Client: A lone tryptophan ends the chain of my target, small ribosomal subunit protein uS8, and I have a nanobody modelled against the surface around it.

The target is: MSLSDPLGDMIARIKNGYMARKIDVEIPYSGVKEALALVLKRYKYVGEVATNESKRKFTIKLLYNQSKPAITEISRISKPGLRQYAGIRDLGKFQSGLGFLILSTPKGIKTHIEAKKEKVGGELICRIW

The starting nanobody is: QVQLVESGGGLVQAGGSLRLSCAASGFTFPIIGMAWYRQAPGKEREWVAAIIVGPNLKRYADSVKGRFTISRDNAKNTVYLQMNSLKPEDTAVYYCNVKAKIGPGKYKDYWGQGTQVTVSA

A model of the two together, with the target as the first chain:
């Protein structure tokens, strides 16, 4: 969708899908977007992630717990006009157990917890609650 | 008026168990999650366990995994921390924390006064 911020477009589609109480959302495929979706699934913020055989798009099932969206808030951090990065030391300063920073790292898309354990920093993609 | 009241602390021998409770009242905003933190003398406050309400996800610090269990009684708005196989290094003041969404992109953390847990050798 947006050539300047494909991950921001994905995040917006997910947010809009939850606001409209959709069952699922379709996302134009890329490996990085799929990796982000799988992180969100791993942490129960979304459900099944289904990529069709052509790999042109994929579908993310939205989850509702007690009729409420599984995502309370998801906010884009690093943007094409203002990139933001965190090193390993910076990740240790985020001590909240109630949410996640999600990063693009040399070892893939990771939460701040995973990135700290794997001793990598990276670009801050978003914050999620 | 928001109140968080912790209870259940005390003195216990190593290997023993304690169950902490945190009764939450007066919340008019959606709760994002509930957590337990602890602070030992001369150390920074550290996260122990959490329930993230949206995804209904329980998380634990590595130092307590397999020994501590967080749970919630939604009807009584109470969160618990079952602490088993306690070690002297678990000695700390334990604090209940609740994070609420008070507006778009705006959040507030609420803290209890703490309950002392002391684990003797």
């Amino acid at each position: 969708m947006s050539l300047s911020d494909p991950l921001g477009d994905m995040i917006a589609r997910i947010k809009n899908g939850y606001m409209a109480r959709k069952i699922d959302v379709e996302i134009p495929y890329s490996g990085v977007k799929e990796a982000l979706a799988l992180v969100l699934k791993r942490y129960k913020y979304v459900g099944e992630v289904a990529t069709n055989e052509s790999k042109r798009k994929f579908t993310i099932k939205l989850l509702y717990n007690q009729s409420k969206p599984a995502i309370t808030e998801i906010s884009r951090i690093s943007k094409p006009g203002l990139r933001q990065y965190a090193g390993i030391r910076d990740l240790g300063k985020f001590q909240s157990g109630l949410g996640f920073l999600i990063l693009s790292t040399p070892k893939g898309i990771k939460t701040h917890i995973e990135a700290k354990k794997e001793k990598v920093g990276g670009e801050l993609i978003c914050r999620i609650w | 008026q928001v109140q968080l009241v912790e209870s259940g602390g005390g003195l216990v021998q190593a290997g023993g168990s304690l169950r902490l409770s945190c009764a939450a009242s007066g919340f008019t905003f959606p709760i994002i999650g509930m957590a337990w933190y602890r602070q030992a003398p001369g150390k920074e406050r550290e996260w122990v366990a959490a329930i993230i309400v949206g995804p209904n996800l329980k998380r634990y610090a590595d130092s307590v995994k397999g020994r501590f269990t967080i749970s919630r009684d939604n009807a009584k708005n109470t969160v618990y921390l079952q602490m088993n196989s306690l070690k002297p290094e678990d000695t700390a003041v334990y604090y209940c924390n609740v994070k609420a969404k008070i507006g778009p992109g705006k959040y507030k953390d609420y803290w209890g006064q703490g309950t002392q847990v002391t684990v003797s050798a």

How do they meet?

Consultant: The structures are predicted, and every verdict on binding is computed from them, not measured. Numbering runs sequentially along each chain, with no antibody scheme. That tryptophan, target W129, lies against binder I32, K99 and Y107. Target G97, L98 and F100 meet the binder's CDR2 and nearby residues, while target E73 forms a salt bridge with binder K101. Each mutant is compared with its parent, the best design so far.

Client: What does M34->I do in the binder's CDR1?

Consultant: Predicted affinity is about unchanged, so the parent stays. Either side chain only grazes target L98. Binder A35 loses its packing on L98 and binder K101 its salt bridge, with no evident net cost.

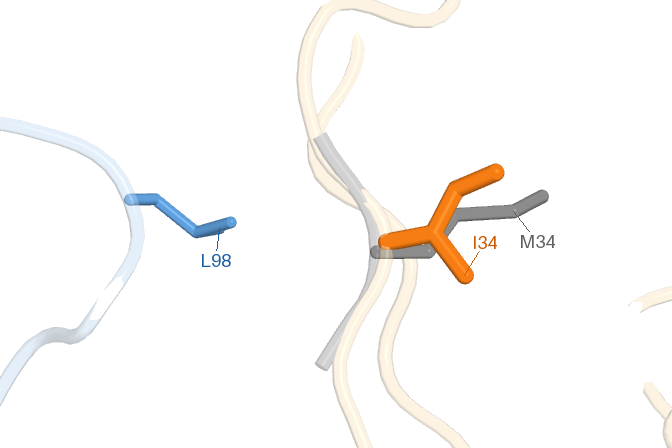
M34->I near target L98, with the old side chain gray, the new one orange and target residues blue. In every panel, a dashed line is a polar contact in that particular model; the text goes by what most predictions agree on, which may be fewer bonds.

Client: And G54->Y in CDR2?

Consultant: It ranks far worse. The glycine's backbone hydrogen bond to target N65 gives way to tyrosine packing on target K68. The binder shifts, and its W47 and A50 come off target G97. The ring may not fit the original arrangement.

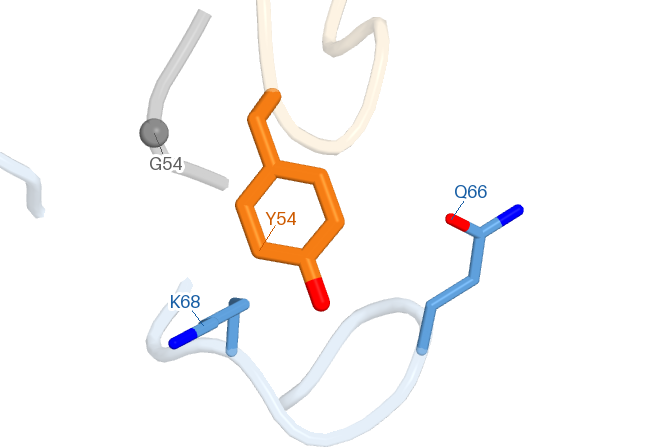
G54->Y with target Q66 and K68, the old binder laid onto the new pose.

Client: What about G33->R in CDR1 with L57->E in CDR2?

Consultant: The pair is predicted to weaken binding greatly. In the parent, G33 skims target L98, and L57 rests on target Y43 and F100. The mutant cannot be placed reliably. Charges probably suit these hydrophobic neighbours poorly, but either swap could be responsible.

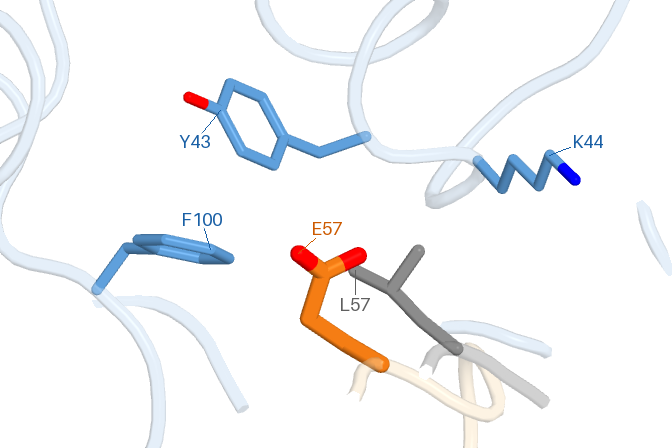
L57->E with target Y43, K44 and F100.

Client: Suppose I combine I52->T and R59->F in CDR2 with K101->E in CDR3?

Consultant: Predicted affinity falls sharply, and the new contacts are uncertain. The parent's I52 packs against target L98 and F100, its R59 hydrogen-bonds to the target's G97 backbone, and its K101 pairs with target E73. Threonine offers less hydrophobic surface, phenylalanine's ring cannot donate that bond, and glutamate could repel E73. Any of these may contribute.

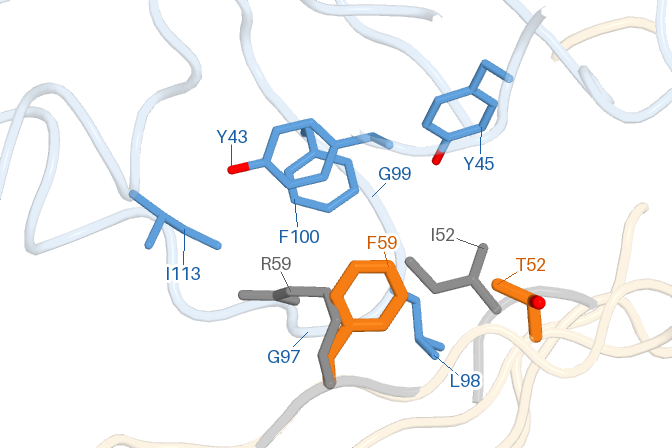
R59->F and I52->T with target G97, L98 and F100, the mutant laid onto the parent's pose.

Client: How do P104->R and Y107->F fare in CDR3?

Consultant: This mutant ranks better and becomes the parent. Position 104 has no lasting contact before or after. Phenylalanine keeps tyrosine's packing against target E73 and W129 but gives up the hydrogen bond to E73, so the hydroxyl seems dispensable. The contacts do not explain the gain or show which swap supplies it.

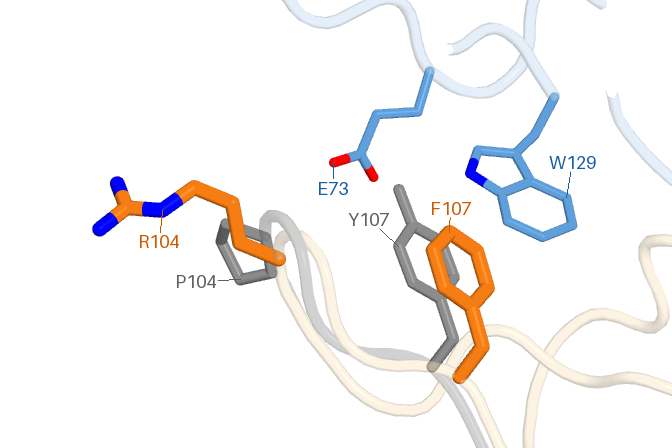
Y107->F and P104->R with target E73 and W129.

Client: What happens with R59->K alone?

Consultant: It is expected to reduce affinity, so arginine stays. Both residues lie against target F100, and lysine adds hydrogen bonds to the target backbone at G97 and G99. However, binder I32 loses contact with target W129, which may outweigh the local gain.

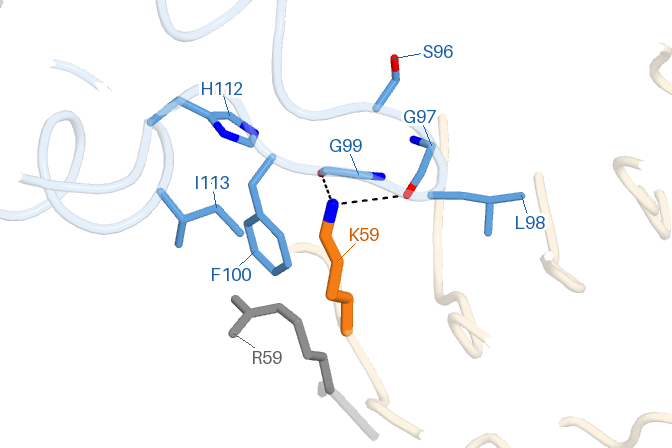
R59->K with target G97, G99 and F100.

Client: And G54->T?

Consultant: That is predicted to destabilize the complex severely. The parent's backbone bonds to target N65 here, while the mutant has no dependable placement. Taken with the tyrosine result, this suggests the turn needs glycine's small size or backbone freedom.

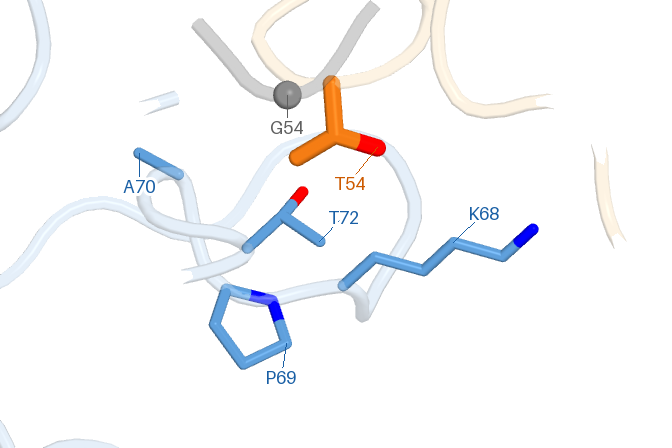
G54->T with target K68, P69, A70 and T72.

Client: What of P30->R, V53->L and G105->N, one in each CDR?

Consultant: Predicted affinity rises, and all three carry forward. Arginine reaches target K68, where proline had no stable contact. Position 53 has no consistent partner either way. At 105, a backbone hydrogen bond to target E73 gives way to packing against it. The added contact surface may help, though no swap can be credited alone.

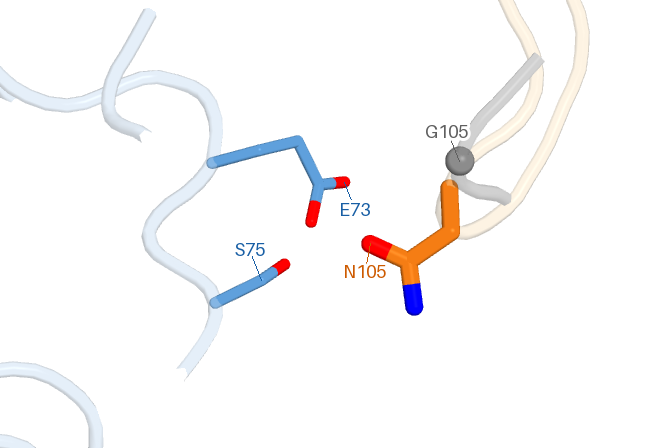
G105->N with target E73 and S75.

Client: How does R59->H compare with that parent?

Consultant: It is predicted to strengthen binding, and this mutant is the new parent. Like arginine in the design it replaces, histidine bonds to the target's G97 backbone and touches F100, but it also packs against G97. Binder A50 now meets G97 too, and framework D62 meets target K117, although binder I32 leaves target T72. The compact ring may let this target loop sit more snugly.

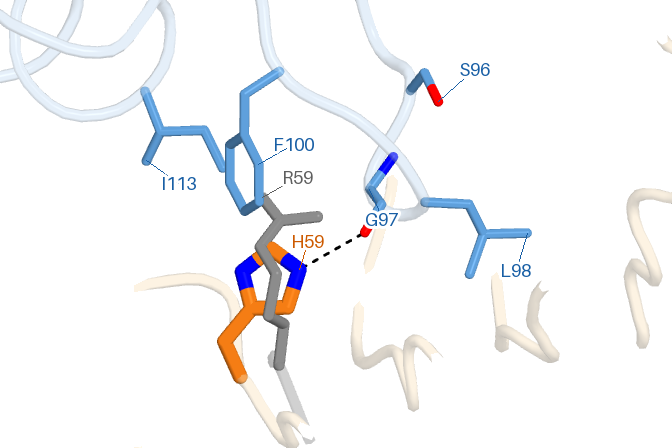
R59->H with target G97, L98 and F100.

Client: Then G33->E, P55->Q and H59->M together?

Consultant: They rank far worse, with no trustworthy pose. The parent has G33 beside target L98, P55 of CDR2 against target K44 and Y45, and H59 bonded to target G97. A charge near leucine, a looser turn or the loss of histidine's hydrogen bond could each be costly.

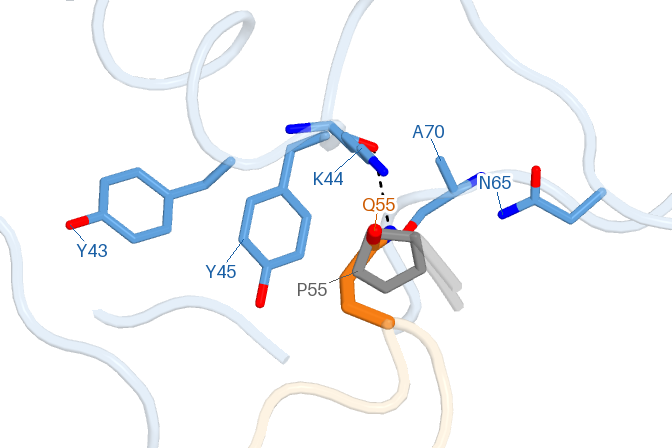
P55->Q with target K44, Y45 and N65.

Client: What about I32->K in CDR1, plus A50->T and I52->P in CDR2?

Consultant: Expected affinity drops steeply. These swaps replace the nonpolar side chains that meet target W129, G97, and L98 with F100, respectively. Proline might also distort the binder's strand, but the mutant's position is too uncertain to identify a cause.

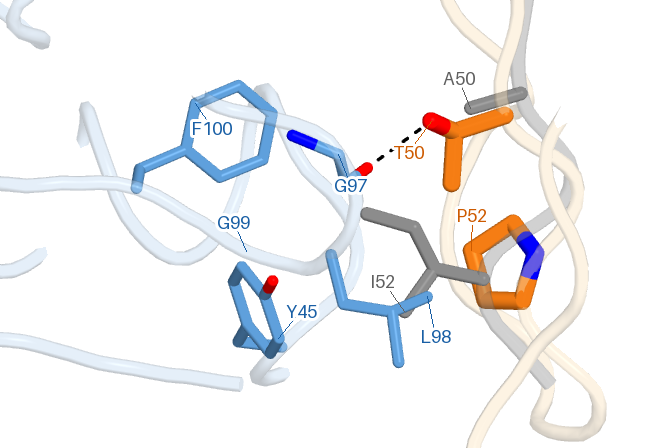
I52->P and A50->T with target G97, L98 and F100.

Client: And two aromatic swaps, G33->F and N105->Y?

Consultant: They are predicted to weaken binding substantially, and no clear binding mode emerges. In the current parent, N105 hydrogen-bonds to target S75 and, through the backbone, to target E73. Tyrosine may disturb that polar fit, or phenylalanine may crowd the spot where glycine brushes target L98.

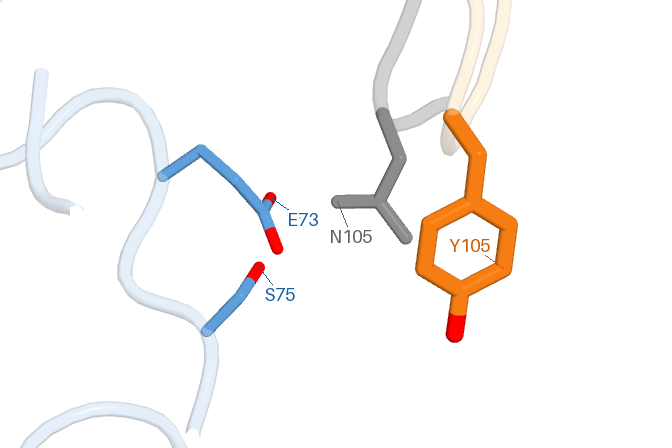
N105->Y with target E73 and S75.

Client: What follows from N56->P in CDR2 with G103->P and N105->S in CDR3?

Consultant: The mutant ranks far below its parent. The prolines lose faint contacts, with target K44 and N65 at position 56 and target E73 at 103. Serine only grazes E73, without asparagine's hydrogen bonds. Framework Y37 also loses its bonds to the target backbone at Q95 and G97, and binder L57 leaves target K44. New packing of binder I32 on target T72 and binder W47 on target S96 apparently cannot compensate.

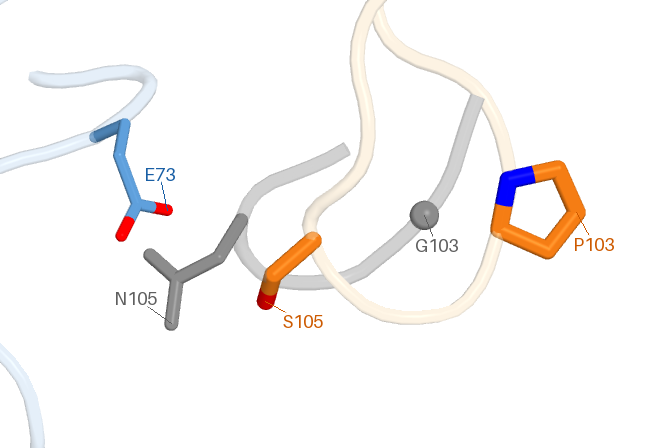
N105->S and G103->P with target E73, the old binder laid onto the new pose.

Client: How about G33->Y, A50->L and L57->I?

Consultant: Together they are expected to reduce affinity greatly, and the pose is unresolved. The parent's small G33 and A50 sit by target L98 and G97, where added bulk may clash. Its L57 lies against target Y43, K44 and F100, which isoleucine's different branching may fit less well. The effects cannot be separated.

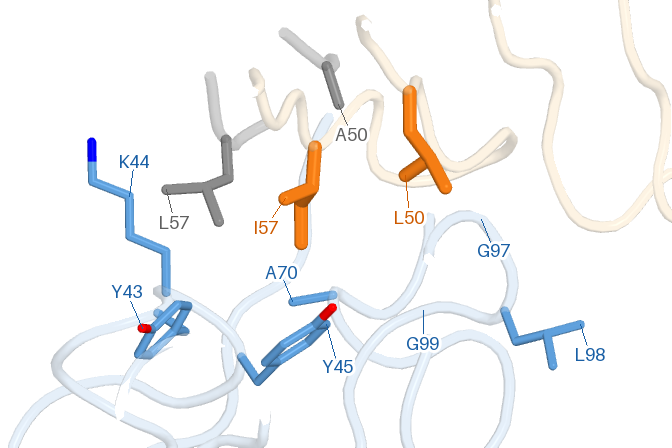
L57->I and A50->L with target Y43, K44, G97 and L98.

Client: And P55->T by itself?

Consultant: Predicted affinity falls a long way. Proline nestles against target K44 and Y45, whereas the threonine mutant has no convincing placement. The ring probably both supplies packing and holds the CDR2 turn in shape.

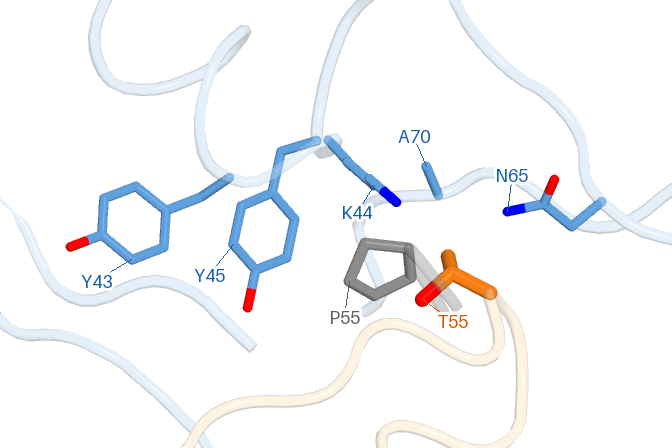
P55->T with target K44, Y45 and N65, the mutant laid onto the parent's pose.

Client: Which design comes out best overall?

Consultant: The one carrying P30->R, V53->L, R59->H, P104->R, G105->N and Y107->F. It ranks far better than the start, and its interface is predicted with confidence.

Its sequence is: QVQLVESGGGLVQAGGSLRLSCAASGFTFRIIGMAWYRQAPGKEREWVAAIILGPNLKHYADSVKGRFTISRDNAKNTVYLQMNSLKPEDTAVYYCNVKAKIGRNKFKDYWGQGTQVTVSA

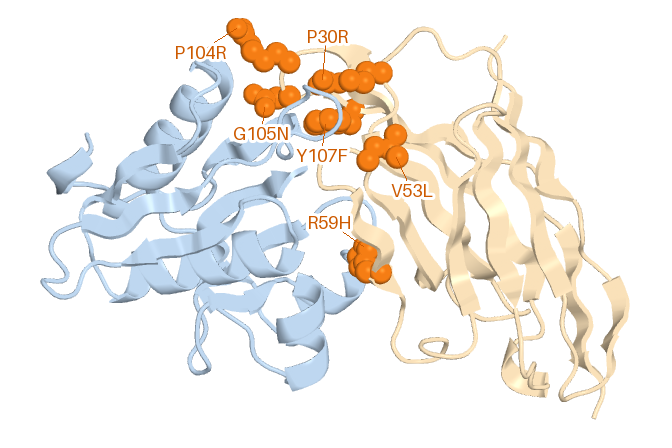
The whole final complex, with the target pale blue, the binder pale orange and side chains that differ from the start as orange spheres.

Client: So what does this target want from a binder?

Consultant: The predictions favor close, mostly nonpolar packing around target G97, L98 and F100, supplied by small A35 and A50 and larger W47, I52 and L57 on the binder. Binder Y37 and H59 hydrogen-bond to that loop's backbone, and at 59 histidine ranks above arginine, and arginine above lysine. Single swaps also support keeping the binder's G54 and P55 turn beside target N65, K44 and Y45.

Target W129 is matched by hydrophobic I32 and aromatic F107. Polar partners complete the modelled interface, with binder N105 at target E73 and S75, and binder D62 in a salt bridge with target K117.

The predictions argue against replacing the glycine or proline of that turn. More tentatively, since these swaps only appear in combination, they disfavor bulk or charge at binder 33, larger residues at 50, polar residues at 32, 52 and 57, and new prolines in the binding loops.